The target was a response regulator transcription factor from Actinomycetes bacterium.

Target sequence: MSRACSRNSSSRTRNSRSRFTKAASRTTRCSSPPSSSGAYRYIRRVESPIRVVLVEDNRVFREGLELVLGLRSDIEIVGAAEDGAEAVELARELRPDVVLMDYRLPGMDGVEATAAVLAAYPGAAVIGLTASANLRERQALSDAGAVDCLSKDGELDEIVAAIHRAAGTTPAA

Starting minibinder sequence: SEEEEKRRREMEEYRILVKVVREFKDYLEESGDPEAFEEIDELYKEILAVADDFEAADELMEEVIDIFRKVLAAQ

Predicted complex (target, then binder):
Amino acid sequence: MSRACSRNSSSRTRNSRSRFTKAASRTTRCSSPPSSSGAYRYIRRVESPIRVVLVEDNRVFREGLELVLGLRSDIEIVGAAEDGAEAVELARELRPDVVLMDYRLPGMDGVEATAAVLAAYPGAAVIGLTASANLRERQALSDAGAVDCLSKDGELDEIVAAIHRAAGTTPAA
Amino acid sequence: SEEEEKRRREMEEYRILVKVVREFKDYLEESGDPEAFEEIDELYKEILAVADDFEAADELMEEVIDIFRKVLAAQ
Repeated sequence: MSRACSRNSSSRTRNSRSRFTKAASRTTRCSSPPSSSGAYRYIRRVESPIRVVLVEDNRVFREGLELVLGLRSDIEIVGAAEDGAEAVELARELRPDVVLMDYRLPGMDGVEATAAVLAAYPGAAVIGLTASANLRERQALSDAGAVDCLSKDGELDEIVAAIHRAAGTTPAA
Repeated sequence: SEEEEKRRREMEEYRILVKVVREFKDYLEESGDPEAFEEIDELYKEILAVADDFEAADELMEEVIDIFRKVLAAQ
């Protein structure tokens, strides 16, 4: 009658989730399969979101983007700055994968801020955002080290795709 | 002119914000929060109605953001 000796629920708990030893650590001690590719494959499934710093002085635009990008499980806005000096500090401190950099910023513009961010933390990939398709602005951002430049009024999916490209292709060269 | 260029930037920013609100509405519809959906939908209609009065649109957008932030915090 004591089938319960093999499982959890009854006379004592339901409980904690873990009837646990049935849990993860039951993973094979790899006595059979090699310990390589299987674990590798699980790690490659997104274990952590792409870490993004947003640089934008317009409060409504900044907060709107933070919220909509934050709906995704594959992207995390780890900080936001309103000017280039703050962006540099956050890049050094937070070491983001991607920085979304508005071209128009008070004081230090987005070109100067891009160069300064990359000087402080070369590991970041900077994506410029412009309010217009101005080739001069795009070229200036690219010359400063931005890996991409998008229009602010483009599709939100395009911004997401650019974030993934910048995070996935930066070291692959 | 500088004034025309500034106006074009405001219009471009307005358009992306409208898309942000659409994403909020889609999220609320799928998550099953009809009260928040209706509240944001009414603000969305007001935002479209003020069109290129960008100051009015920004004020309405602040309300949308505040509502949506409260919804996410309650999860």

All structures and binding outcomes here were predictions from modeled complexes, not measurements.

The first round put glutamine in place of the binder's Ile16, on helix 1, and predicted binding was judged worse than that of the parent, the best design so far. Isoleucine had packed against the target's Phe61, Lys152 and Leu156. Glutamine kept the first two but lost Leu156, suggesting poorer cover of this largely nonpolar patch. A salt bridge from binder Glu5 to target Arg104 also disappeared, and the starting design remained the parent.

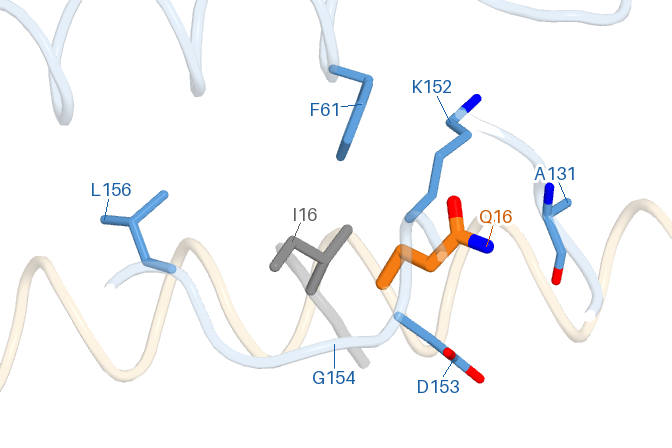
Glutamine (new side chain, orange) in place of Ile16 (old side chain, gray), with target residues including Phe61, Lys152 and Leu156 in blue. In every panel, a dashed line is a polar contact in that particular model; some don't hold up in repeat predictions, and the text doesn't count them.

With valine in place of Glu13 on helix 1, the predicted interface in round two was far worse than the parent's. Glutamate had lain against the target's Lys152 and formed a salt bridge with it. The variant could not be placed reliably on the target, plausibly because a short, uncharged side chain could not replace that pairing.

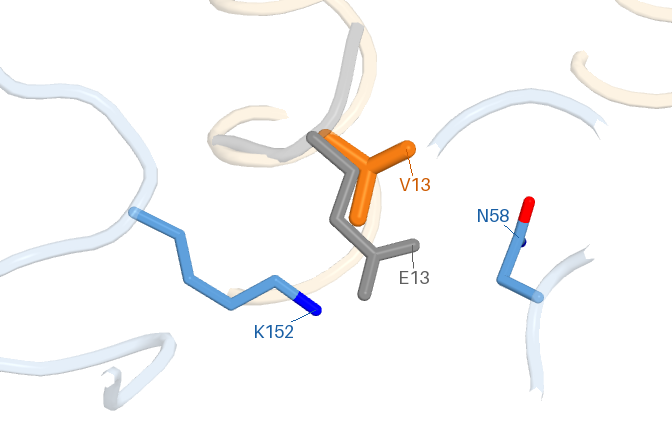
Valine in place of Glu13, overlaid on the parent's pose beside target Asn58 and Lys152.

Round three built lysine in place of Phe24 on helix 1, giving a far weaker predicted binder. The phenyl ring had rested on the target's Leu67 and Val68. No dependable pose emerged for the variant, but a charged amine would be a poor partner for those aliphatic side chains.

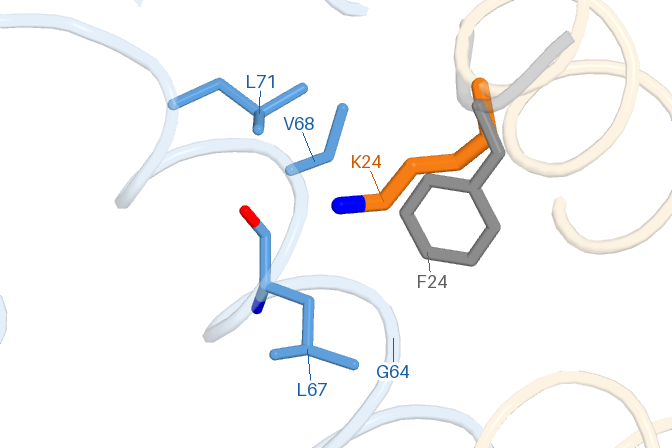
Lysine in place of Phe24, overlaid on the parent's pose near target Leu67, Val68 and Leu71.

Round four combined leucine in place of Phe68 with lysine in place of Leu72, both on helix 3, and modeled binding was judged far worse. Phe68 had spanned the target's Leu67 and Leu71, whereas leucine reached only Leu67. Leu72 had also covered target Leu71, while lysine merely grazed Gly70. The binder shifted, and its Glu5 lost the salt bridge to target Arg104. Uncovering Leu71 probably hurt, although this round could not divide the blame.

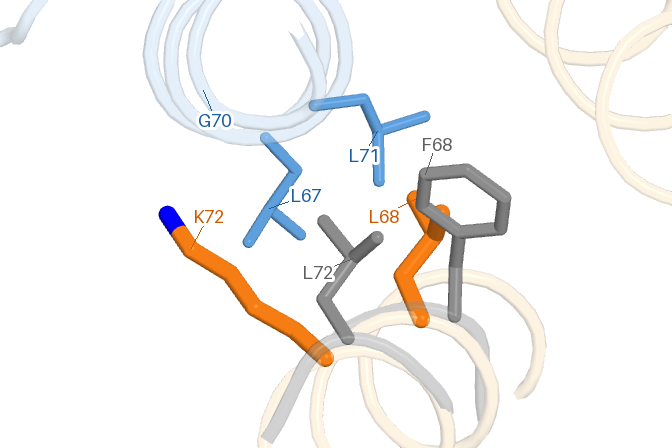
Leucine in place of Phe68 and lysine in place of Leu72 near target Leu67, Gly70 and Leu71, with the parent overlaid on the new pose.

For asparagine in place of Glu12 with tyrosine in place of Leu72, round five predicted a far poorer interface. On helix 1, Glu12 had contacted the target's Ala131 and Asp153 and hydrogen-bonded to the backbone of Ser132, while on helix 3 Leu72 had met target Leu71. The variant's placement was too uncertain to describe new contacts, and neither mutation could be singled out.

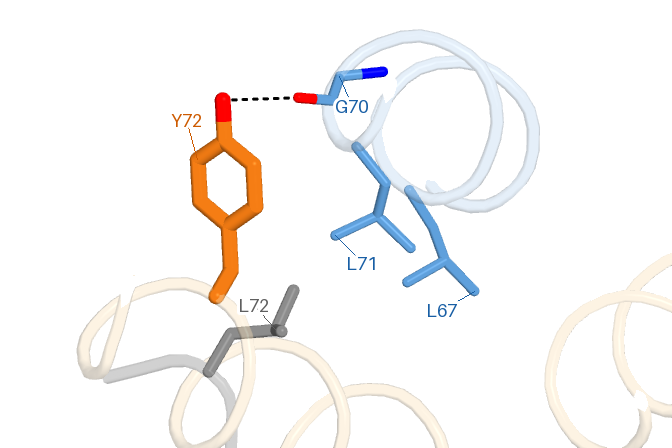
Tyrosine in place of Leu72, with target Leu67, Gly70 and Leu71.

Round six made leucine in place of Phe68 on its own, and the variant was expected to bind far more weakly. It found no trustworthy pose. Leucine kept the hydrophobic character, so the ring's size and reach across target Leu67 and Leu71 seemed to matter. This mutation alone could have accounted for round four.

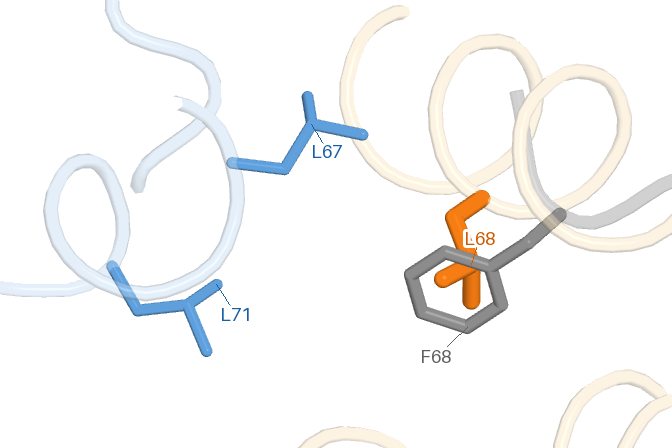
Leucine in place of Phe68, with target Leu67 and Leu71.

Round seven paired asparagine in place of Glu12 with tyrosine in place of Val20, both on helix 1, and computed binding was rated far worse. Asparagine gave up the contacts with target Ala131 and Ser132 and scarcely reached Asp153. Valine had fitted against target Gly64, Val68 and Leu156; tyrosine exchanged Leu156 for Leu65, and the binder sat in a different pose. The ring may have been too bulky for such a close approach, but its effect was not isolated.

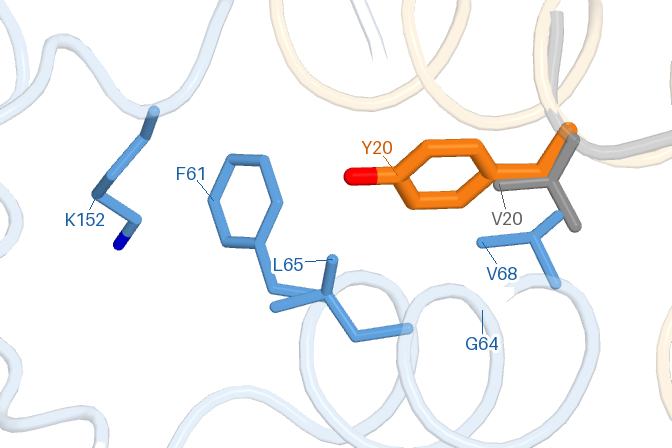
Tyrosine in place of Val20 near target Gly64, Leu65 and Val68, with the parent overlaid on the new pose.

With leucine in place of Glu23 on helix 1, the modeled interface in round eight was far worse. Glutamate had leaned on the target's Val68 and Leu156, and the variant had no reliable placement. Leucine would ordinarily suit such neighbors, so the contacts did not explain the result. The starting design was still the parent.

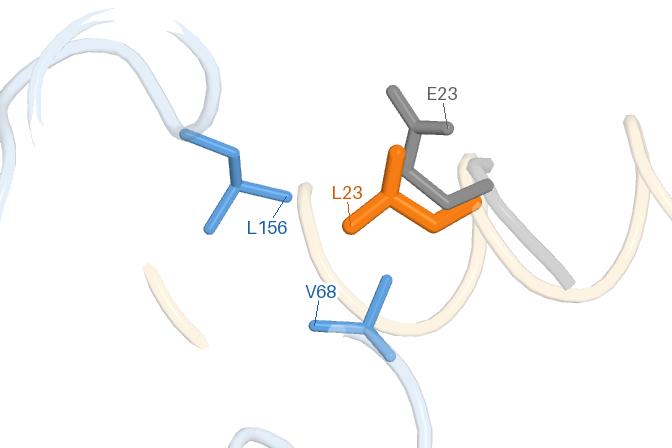
Leucine in place of Glu23, overlaid on the parent's pose beside target Val68 and Leu156.

Round nine introduced methionine in place of Asp58 on helix 3, producing a far stronger predicted binder. Aspartate had only brushed the target's Val60, whereas methionine packed against it. A flexible, nonpolar side chain probably covered that valine better than a short carboxylate could. The gain came even though binder Met61 lost its packing with Val60 and binder Glu23 lost target Leu156. This variant became the parent.

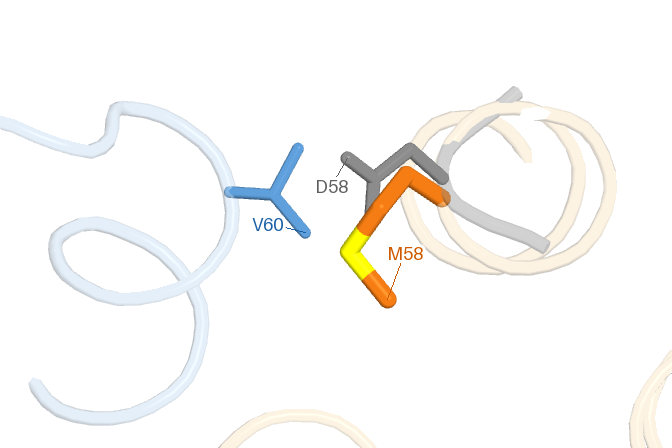
Methionine in place of Asp58, with target Val60.

Round ten tested alanine in place of Glu12 together with glutamine in place of Ile16, and predicted binding was judged better. Alanine still touched the target's Ala131 and Asp153, giving up the Ser132 hydrogen bond but removing a negative charge beside Asp153. Glutamine packed against target Phe61, Asp153 and Leu156 and hydrogen-bonded to the backbone of Lys152 and Gly154, which isoleucine's side chain could not do.

The pose shifted, adding packing from binder Glu13 to target Asn58 and Phe61 and from binder Arg15 to target Asp153. The binder's Lys19 and Phe68 drew away from target Leu156 and Leu67, respectively. Since glutamine had hurt in round one, its fit apparently depended on the surrounding residues, and neither mutation could take sole credit. Both were carried forward with Met58.

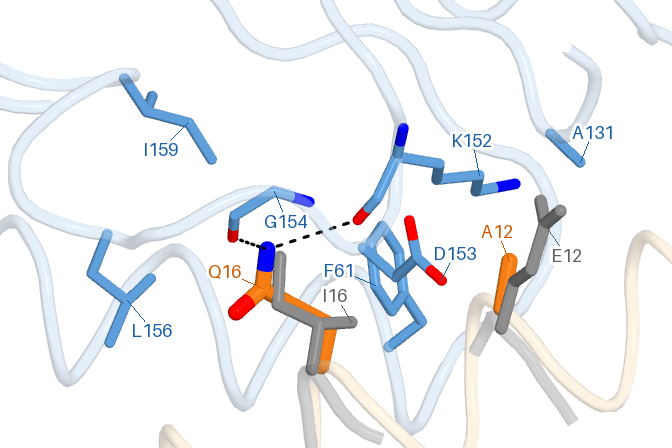
Glutamine in place of Ile16 and alanine in place of Glu12, with target Phe61, Ala131, Lys152, Asp153, Gly154 and Leu156.

For threonine in place of Gln16, the interface computed in round eleven was about equal to the new parent's. Threonine kept target Phe61 and the hydrogen bond to the Lys152 backbone, but not glutamine's other contacts. In a shifted pose, binder Lys19 gained packing with target Leu156 as binder Glu23 lost it. The retained contacts may have been sufficient, but the parent kept glutamine.

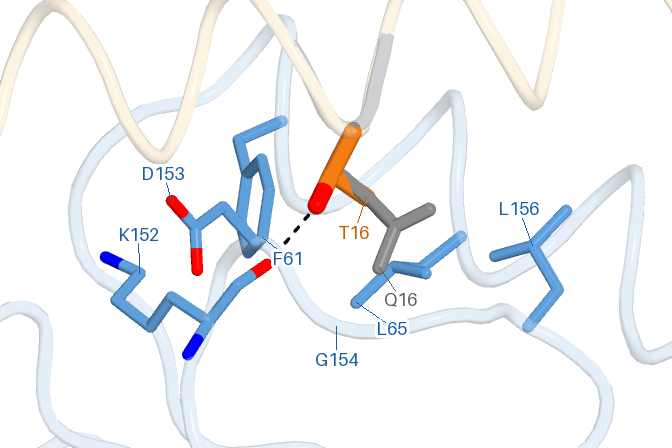
Threonine in place of Gln16 near target Phe61, Lys152 and Gly154, with the parent overlaid on the new pose.

Round twelve built tryptophan in place of Leu72, yielding a far weaker binder by prediction. Leucine had sat against the target's Leu71, and the variant could not be positioned with confidence. The large indole may have fitted poorly at this end of the interface despite being hydrophobic.

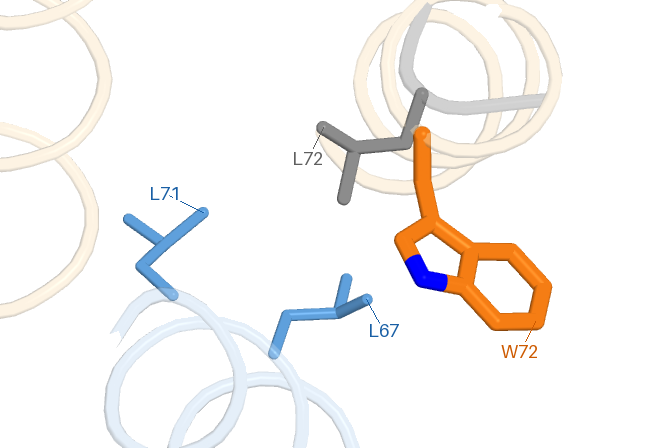
Tryptophan in place of Leu72, overlaid on the parent's pose near target Leu67 and Leu71.

Round thirteen compared isoleucine in place of Lys19, on helix 1, with the parent, and modeled binding was judged worse. Lysine had formed a salt bridge with target Glu155 and hydrogen bonds to the backbone of Asp153 and Gly154. Isoleucine only skimmed target Gly154 and Leu156. The binder moved, and its Gln16 lost packing with Asp153 and Leu156, suggesting that the lysine's amine had helped hold the helix against this target loop.

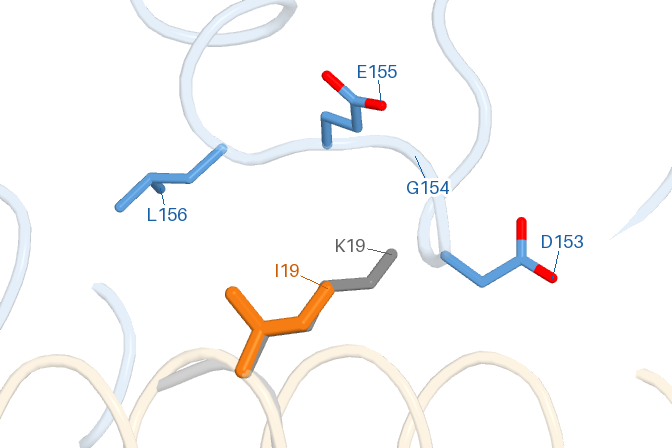
Isoleucine in place of Lys19, with target Asp153, Gly154, Glu155 and Leu156.

With tyrosine in place of Val20 and aspartate in place of Tyr27, both on helix 1, the predicted interface in round fourteen was far worse. Tyr20 kept target Gly64 and Val68 and added Phe61 and Leu65, but again lost Leu156. Aspartate hardly reached target Leu71, which Tyr27 had covered. As the pose shifted, binder Gln16 gained packing with target Lys152 but lost Gly154 and Leu156, and binder Glu13 stopped packing against target Asn58. Crowding at position 20 and lost hydrophobic cover at 27 were both plausible causes.

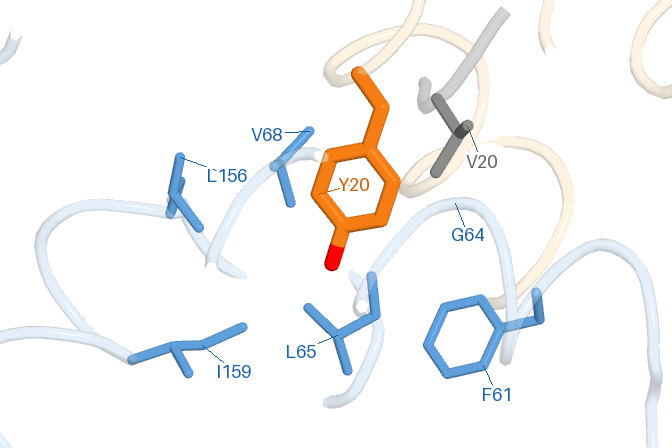
Tyrosine in place of Val20, with target Phe61, Gly64, Leu65, Val68 and Leu156.

Round fifteen put leucine in place of Phe68 in the current parent, and the result was a weaker predicted binder. Phenylalanine had packed against target Leu71, while leucine made only glancing contact with Leu67. Binder Phe24 picked up Leu71 and binder Met61 regained target Val60, which may have made the penalty smaller than in round six.

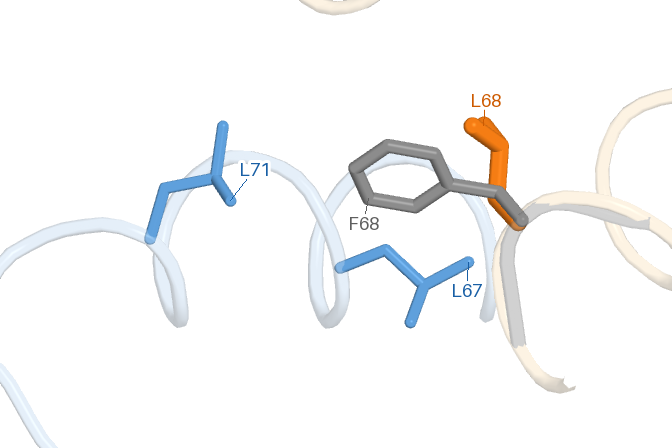
Leucine in place of Phe68, beside target Leu67 and Leu71.

Round sixteen assessed isoleucine in place of Phe24, and computed binding was rated worse. Isoleucine held the target's Val68 but lost Leu67, which binder Phe68 took up. At the target loop, binder Lys19 traded its Glu155 salt bridge and Gly154 hydrogen bond for simple packing, and binder Gln16 lost Asp153. Together with round three, this suggested that position 24 needed breadth as well as hydrophobicity.

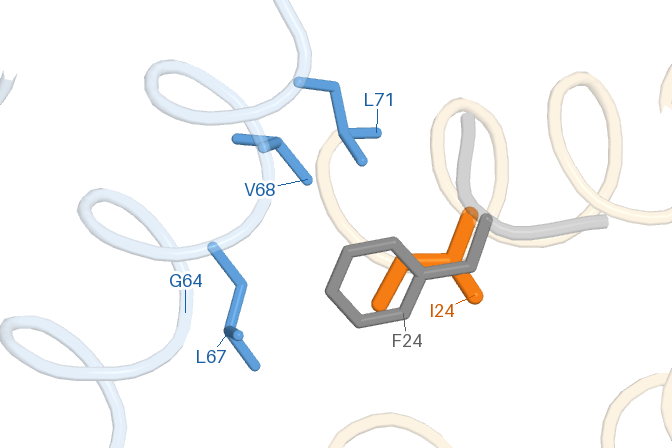
Isoleucine in place of Phe24, with target Gly64, Leu67, Val68 and Leu71.

For phenylalanine in place of Met61 on helix 3, round seventeen predicted an interface about equal to the parent's. Both side chains made only marginal contact with target Val60, which probably explained the indifference. Methionine was retained.

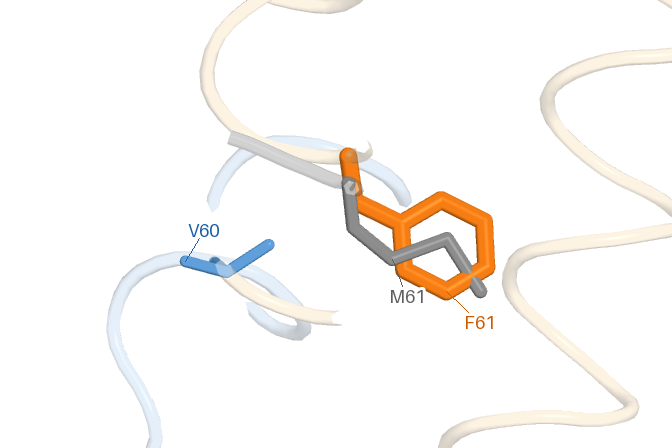
Phenylalanine in place of Met61, with target Val60.

Round eighteen built glycine in place of Glu5 and proline in place of Glu13, both on helix 1, and the variant was expected to bind far more weakly. Glycine lost the salt bridge to target Arg104 and made no lasting contact. Proline kept target Phe61 but lost the Lys152 salt bridge and the Asn58 hydrogen bond. The binder's Arg9, Ala12 and Gln16 lost packing with target Arg104, Asp153 and Phe61, respectively, although Gln16 and Lys19 gained some along the target loop. Both replacements also tend to destabilize helices, so either could have contributed.

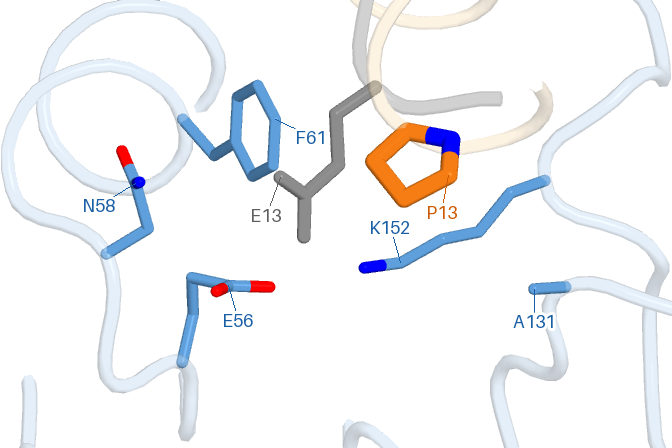
Proline in place of Glu13, with target Glu56, Asn58, Phe61 and Lys152.

The best design overall came from round ten and carried alanine in place of Glu12, glutamine in place of Ile16 and methionine in place of Asp58. Its interface was modeled with confidence, and its predicted binding was far better than the starting design's.

Final sequence: SEEEEKRRREMAEYRQLVKVVREFKDYLEESGDPEAFEEIDELYKEILAVADDFEAAMELMEEVIDIFRKVLAAQ

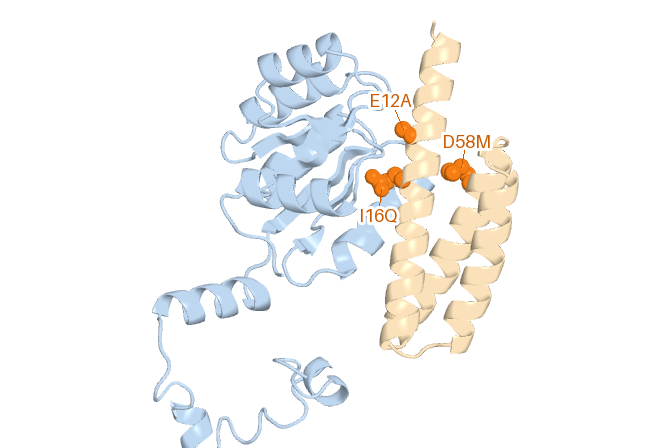
The final complex, with the target in pale blue, the binder in pale orange and the side chains that differ from the start as orange spheres.

The predictions favored well-fitted nonpolar cover of the target helix running from Val60 to Leu71. Methionine at binder position 58, against Val60, gave the only gain traceable to a single mutation. The binder's Phe24 and Phe68 each outperformed a smaller aliphatic residue, and Leu72 outperformed tryptophan. Its Val20 and Tyr27 lined the same surface but were changed only in pairs, while Leu17 and Ile65 went untested. Glu23 was worth keeping for reasons the contacts left unclear, and position 61 accepted either methionine or phenylalanine.

At the target loop from Lys152 to Glu155, the predictions favored polar partners on the binder: glutamate at 13 for Lys152, and lysine at 19 for Glu155 and the nearby backbone. With Ala12 and Met58 present, glutamine or threonine at 16 could also hydrogen-bond to that backbone. They argued against replacing these salt bridges with nonpolar residues or putting lysine at 24. Less directly, the paired mutations argued against a bulky ring at 20, charges at 27 or 72, and glycine or proline within helix 1.